User: The target is a DUF7673 domain-containing protein from Methylomonas, possibly just one domain of it, and the binder is a nanobody.

Target sequence: MERFFRQIAEQDAERQTVTTVGLPALTRLAAVAERDTGQAGTVRAFLLSLYNGYRFPFNLTKLRGLDKALFDDCLAVLALDARATAKEIHHYLDNGDECFQRWAQGGAE

Starting nanobody: QVQLQESGGGLVQPGGSLRLSCAASGSISSDVVMGWYRQPPGKQREWVATISDAGIKAYADSVKGRFAISRDNAKNTVYLQMNDLKPEDTAVYYCNAFRGSRSSWGQGTQVTVSS

A model of the two together, with the target as the first chain:
Amino acid sequence: MERFFRQIAEQDAERQTVTTVGLPALTRLAAVAERDTGQAGTVRAFLLSLYNGYRFPFNLTKLRGLDKALFDDCLAVLALDARATAKEIHHYLDNGDECFQRWAQGGAE
Amino acid sequence: QVQLQESGGGLVQPGGSLRLSCAASGSISSDVVMGWYRQPPGKQREWVATISDAGIKAYADSVKGRFAISRDNAKNTVYLQMNDLKPEDTAVYYCNAFRGSRSSWGQGTQVTVSS
């Protein structure tokens, strides 16, 4: 019983930590994804793969081309998505459906 | 680095509203993601809301629908409109600016929600 409650408290602390770090990181990556330069294509493809991995497969080795700050934000967003798992990735953003659909459509054209 | 100064805190009854402002000493119009965090008494600092330089927003579930973040890049200012305030919203509210890998923090403004 005490070990079980301690494990629950530790899991809640992890979810709070990854959410606190991951949501600002997601917001920064989304801002980069709106741009049409340099590393924006890789960031957009990374976010789209979390949105729908079947439609948007992502080659993880493309992360090698990111500046450290963007790479760290990608790691934080992966932790948010995988360790908190509270929502679909686009639902964390206000108007996230619109943003991700725009990236999915504009990137093909 | 950007210097940040919060204002607008105070004492308010439950159900009331406050608008927090955060004035920045430099431009926030590009590459700067702005946010609000809060530290309740005796607890760790927790994230409240974030707004990108493109206007993309995210909110903590505990405040979604009640709080609204916005920015005025011409005035180098970010705002937090807080509606339907509850006792659990009592905290020191901190403004945060993130550029590159660096954070800048304000000194905080006290918000107290008490009947």

Where is the site?

Advisor: It is mostly helical, running along the target's Thr20 to Glu34 and taking in loop residues such as Arg35, Lys87, Leu93 and Asp94. Numbering is sequential along each chain, with no antibody scheme. All structures and effects on binding here are computed predictions, not measurements.

User: What does isoleucine in place of the nanobody's Val33 do?

Advisor: Computed binding goes down. Both side chains rest against target Arg28, so the larger one finds no new partner, while the binder's Ile56 loses touch with target Cys99. The extra bulk may nudge the nanobody out of position.

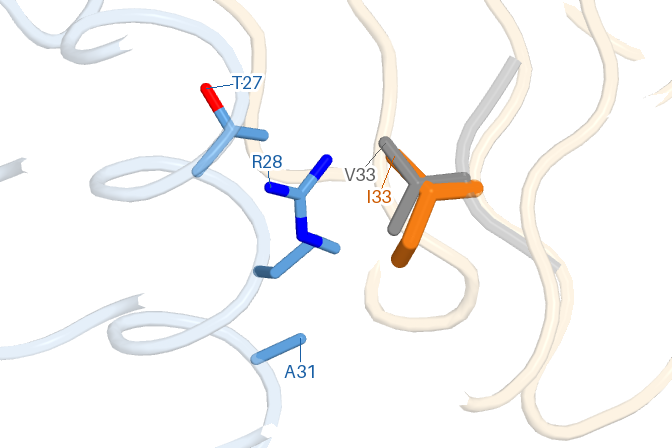
Isoleucine in place of Val33 near target Thr27, Arg28 and Ala31, with the old side chain gray, the new one orange and target residues blue. In every panel, a dashed line is a polar contact in that particular model; the text counts only contacts that most of the models share.

User: What about leucine in place of Ser52, with lysine in place of Tyr59?

Advisor: This mutant ranks about the same, so the baseline stays. Leu52 meets target Ala31 as serine does, and position 59 remains peripheral. Gains, including a hydrogen bond from binder Tyr37 to target Arg28, seem to offset the loss of Asp53's salt bridge to target Arg35 and Lys57's backbone bond to target Asp94.

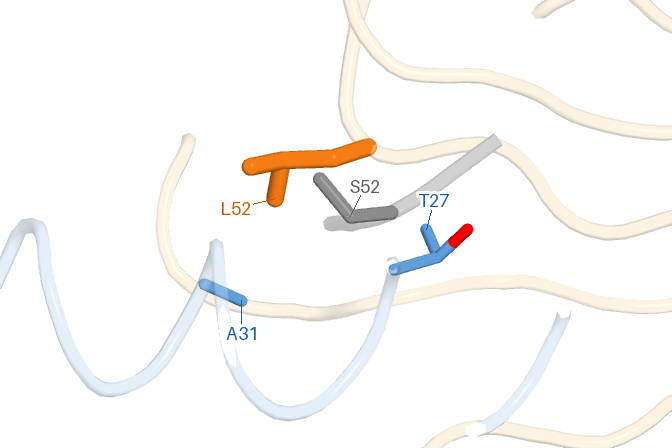
Leucine in place of Ser52, beside target Thr27 and Ala31.

User: And glutamate in place of Asp31, plus leucine in place of Lys57?

Advisor: Predicted affinity is essentially unchanged, and neither swap is kept. In CDR1, Glu31 still touches target Arg35 but without aspartate's salt bridge. Leu57 retains the hydrogen bond to target Asp94, which joins the backbones and so needs no particular side chain.

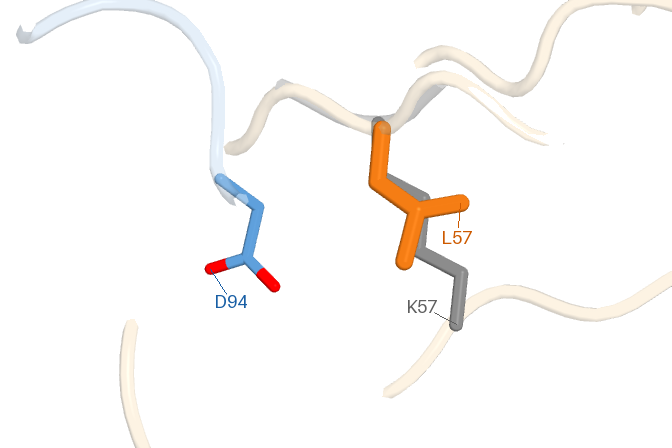
Leucine in place of Lys57, beside target Asp94.

User: How about arginine in place of Ala54 and tyrosine in place of Phe98?

Advisor: The pair is expected to enhance affinity and becomes the baseline. Arg54 brushes target Glu34, where alanine has no lasting contact, and their opposite charges may help. In CDR3, Tyr98 keeps an aromatic ring against target Arg28. Either swap could be responsible.

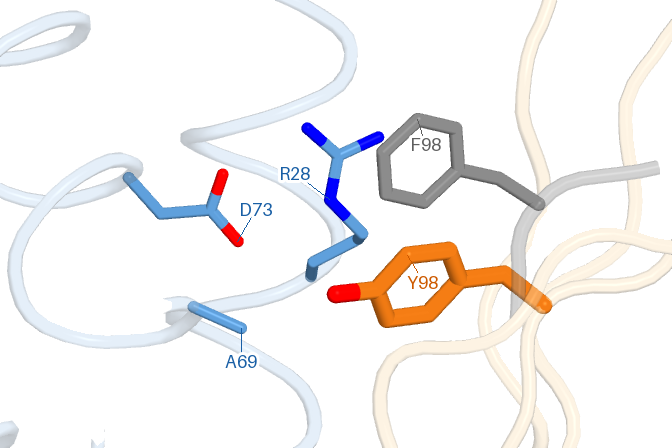
Tyrosine in place of Phe98, with target Arg28, Ala69 and Asp73.

User: What happens with glycine in place of Ser101?

Advisor: It ranks better and joins the baseline. Either residue only grazes target Ala69, and the binder's Trp47 loses contact with target Thr20, so the contacts don't explain the gain. Glycine's flexibility may suit the CDR3 loop.

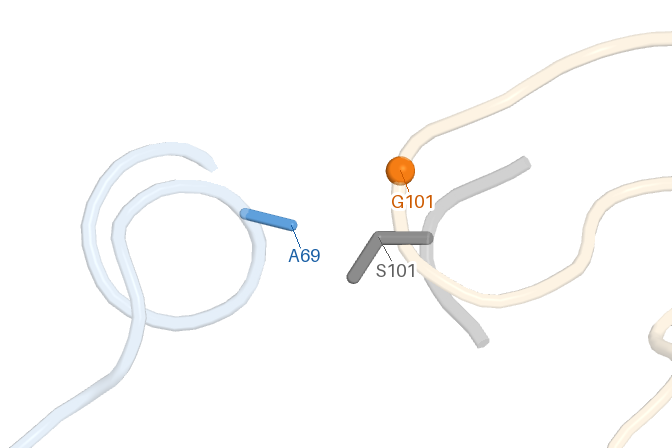
Glycine in place of Ser101, near target Ala69.

User: What about tyrosine in place of Asp31, with methionine in place of Ser52?

Advisor: This is a far poorer predicted binder, with no reliable placement on the target. The swaps remove an acid paired with target Arg35 and add bulk beside target Ala31. Earlier mutants tolerate losing that salt bridge or having leucine at 52, so the cause is unclear.

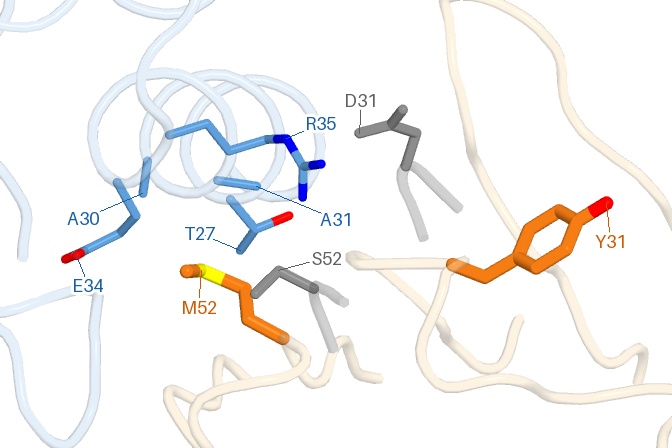
Methionine in place of Ser52 and tyrosine in place of Asp31, with target Thr27, Ala31, Glu34 and Arg35.

User: And glycine in place of Ser52, with alanine in place of Tyr59?

Advisor: Computed binding goes up, and both swaps enter the baseline. Each reduces its own contact: Gly52 just skims target Ala31, and Ala59 loses tyrosine's faint touch on target Leu23. However, Arg54 now hydrogen bonds to the backbone of target Glu34, and Ile56 trades Glu34 for target Ala31 and Trp103. Trimming one or both side chains may let CDR2 settle more snugly.

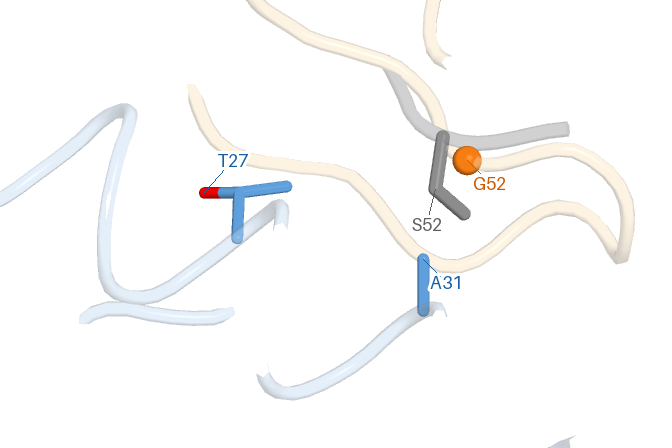
Glycine in place of Ser52, beside target Thr27 and Ala31.

User: What does alanine in place of Asp31 do, alongside glutamine in place of Tyr98?

Advisor: The mutant ranks far worse. Position 31 loses its salt bridge to target Arg35, and Gln98 hardly reaches target Arg28, where the ring lies flush. Farther away, Asp61's salt bridge to target Lys87 and Ile56's contact with target Trp103 vanish. Loosening the hold on both arginines may unsettle the whole interface.

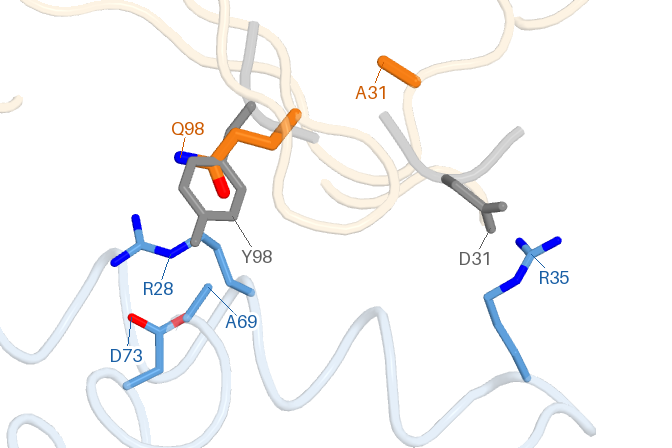
Glutamine in place of Tyr98 and alanine in place of Asp31, with target Arg28, Arg35, Ala69 and Asp73.

User: How about isoleucine in place of Thr50 and leucine in place of Arg54?

Advisor: Together they are expected to reduce affinity sharply. Ile50 adds target Pro24 to threonine's contact with target Thr27. Leu54 still touches target Glu34, but its hydrocarbon side chain cannot supply arginine's hydrogen bond, and Asp31's salt bridge also goes. Lost polar contacts may outweigh the added packing.

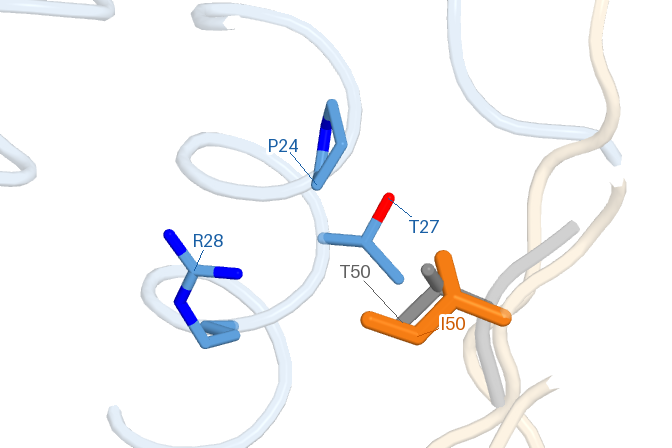
Isoleucine in place of Thr50, with target Pro24, Thr27 and Arg28.

User: And tyrosine in place of Val32, with valine in place of Gly52?

Advisor: Computed binding drops steeply. Tyr32 gives up valine's slight contact with target Arg35. Val52 presses against target Ala31, while Arg54 leaves target Glu34 and Asp53 loses its salt bridge. The branched side chain at 52 may prop CDR2 away from the helix.

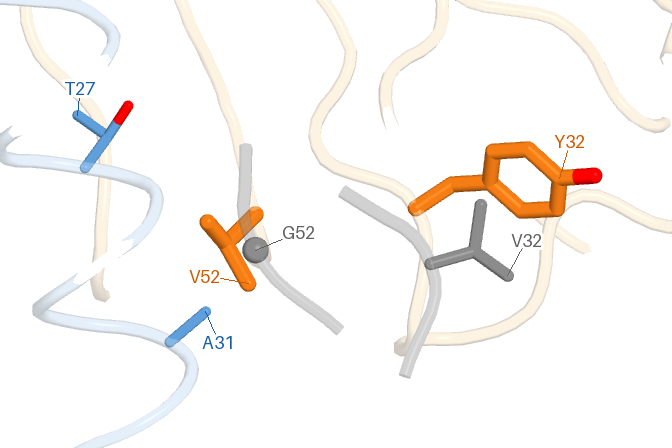
Valine in place of Gly52 and tyrosine in place of Val32, with target Thr27 and Ala31.

User: What about glutamine in place of both Thr50 and Asp53?

Advisor: That is computed to be unfavorable. Gln50 reaches target Pro24 as well as Thr27, but neutral Gln53 cannot keep the salt bridge and only brushes target Arg35. The missing charge is a plausible cause, though crowding at 50 could contribute.

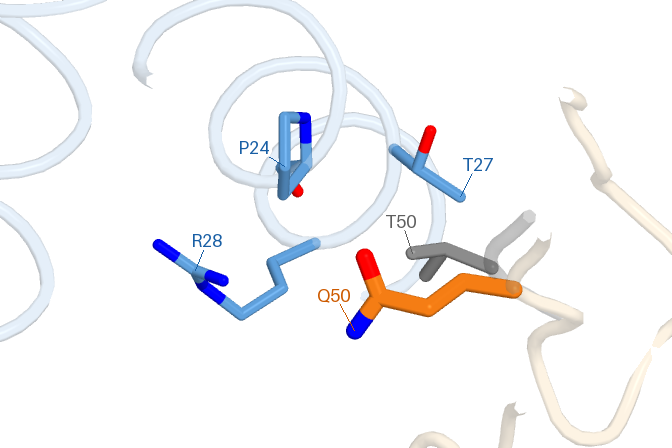
Glutamine in place of Thr50, with target Pro24, Thr27 and Arg28.

User: What if valine in place of Gly52 comes with tyrosine in place of Lys57?

Advisor: It ranks much worse. Tyr57 keeps the backbone bond to target Asp94 and adds further hydrogen bonding there. But Val52 pushes against target Thr27 and Ala31, and both Asp31 and Asp53 lose their salt bridges to target Arg35. Both Val52 mutants disturb this region, which casts suspicion on valine without isolating it.

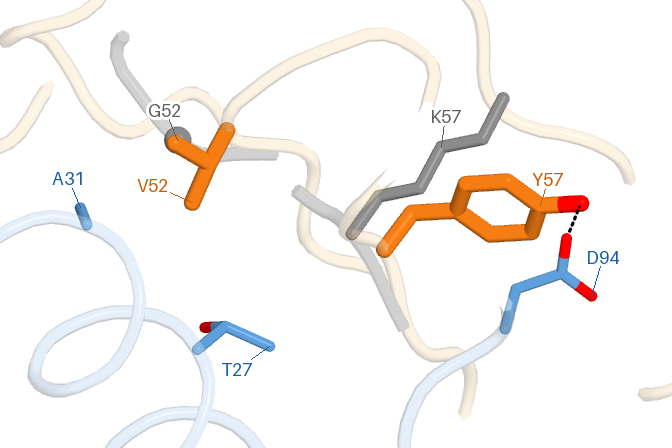
Tyrosine in place of Lys57 and valine in place of Gly52, with target Thr27, Ala31 and Asp94.

User: How does lysine in place of Thr50 fare?

Advisor: It is computed to be strongly unfavorable, and the complex no longer has a dependable predicted arrangement. Threonine fits compactly against target Thr27. A long, positive side chain probably lacks room there and could be repelled by target Arg28.

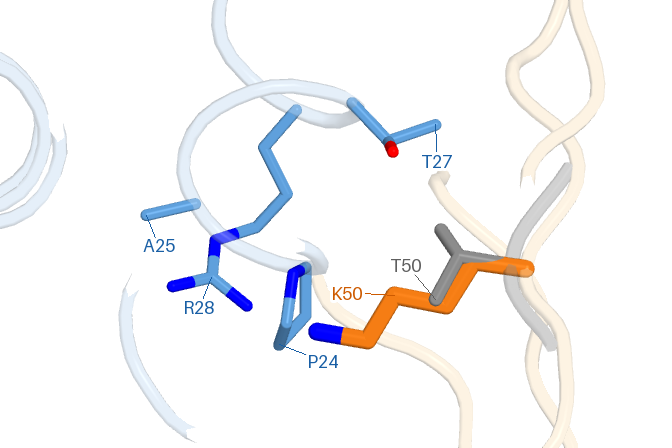
Lysine in place of Thr50, laid onto the baseline's pose, with target Pro24, Ala25, Thr27 and Arg28.

User: And aspartate in place of Gly52?

Advisor: Computed binding falls sharply, again without a trustworthy pose. Glycine sits lightly by target Ala31, whereas aspartate would likely bury a charge against that nonpolar spot, near the like charge of target Glu34.

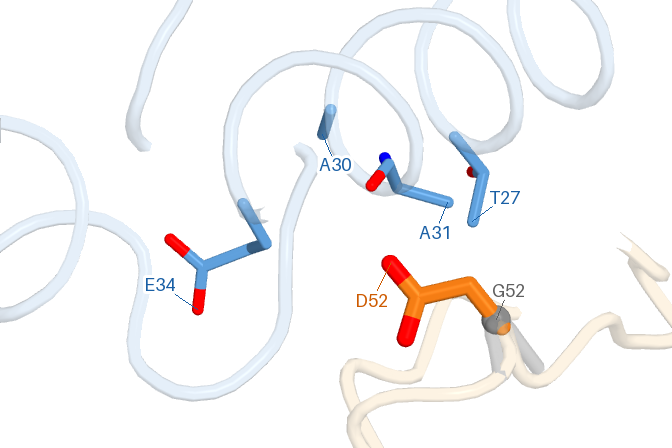
Aspartate in place of Gly52, laid onto the baseline's pose, with target Thr27, Ala30, Ala31 and Glu34.

User: What about histidine in place of Ile56, with aspartate in place of Tyr98?

Advisor: This mutant is a much poorer predicted binder. Ile56 nestles among target Ala30, Ala31, Leu93, Cys99 and Trp103. His56 gains hydrogen bonds to target Glu34 and Asn95 but abandons Ala31, Leu93 and Trp103. Asp98 touches target Arg28 without forming a salt bridge. The polar replacements seem not to repay the lost hydrophobic and aromatic packing.

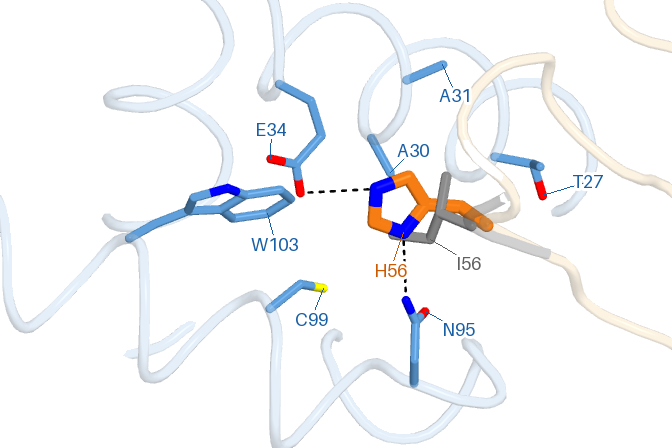
Histidine in place of Ile56, with target Ala30, Ala31, Glu34, Asn95, Cys99 and Trp103.

User: And asparagine in place of Arg54?

Advisor: The swap is expected to reduce affinity. The shorter Asn54 rests on target Ala31, giving up arginine's packing and hydrogen bond with target Glu34, and Ile56 slips from target Trp103. Arginine's reach and hydrogen-bonding tip appear to help seat CDR2.

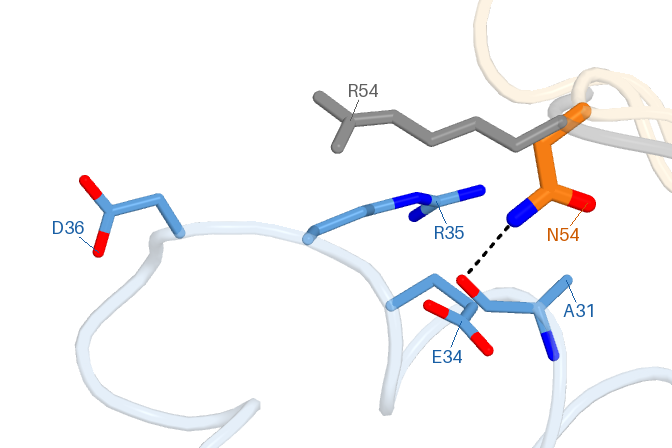
Asparagine in place of Arg54, with target Ala31, Glu34, Arg35 and Asp36.

User: Which design is best overall?

Advisor: The baseline carrying Gly52, Arg54, Ala59, Tyr98 and Gly101. It ranks far better than the start, and its interface is predicted with confidence.

Final nanobody: QVQLQESGGGLVQPGGSLRLSCAASGSISSDVVMGWYRQPPGKQREWVATIGDRGIKAAADSVKGRFAISRDNAKNTVYLQMNDLKPEDTAVYYCNAYRGGRSSWGQGTQVTVSS

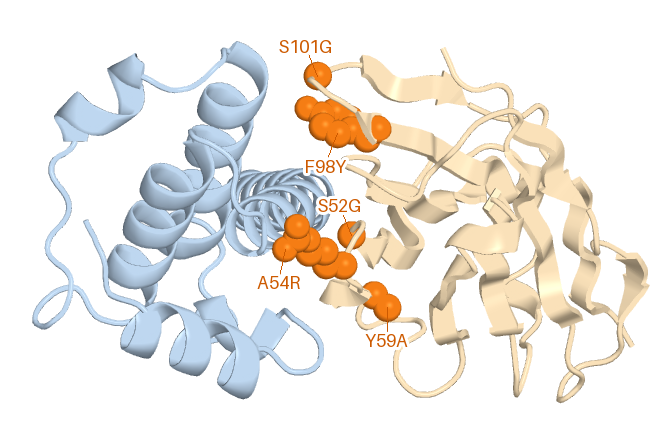
The final complex, with the target pale blue, the binder pale orange and side chains that differ from the start as orange spheres.

User: So what does this target want from a binder?

Advisor: The predictions favor a closely seated CDR2, with hydrophobic Ile56 in the patch around target Leu93, Cys99 and Trp103, and Arg54 bonding to the backbone of target Glu34. Position 57 meets target Asp94 through its backbone and seems less selective. The best design has glycine at 52, where aspartate and probably valine are unfavorable, although leucine is tolerated in an earlier setting.

They also favor acids at 31 and 53 facing target Arg35, and an aromatic ring at 98 with Val33 against target Arg28, though the evidence for 31, 53 and 98 comes from paired swaps. Glycine suits 101. Framework Trp47, against target Leu23 and Pro24, and Asp61, paired with target Lys87, complete the modelled interface but are never varied. The predictions argue against enlarging Val33 or Thr50, putting charge at 50 or 52, and adding contacts at the expense of CDR2's fit.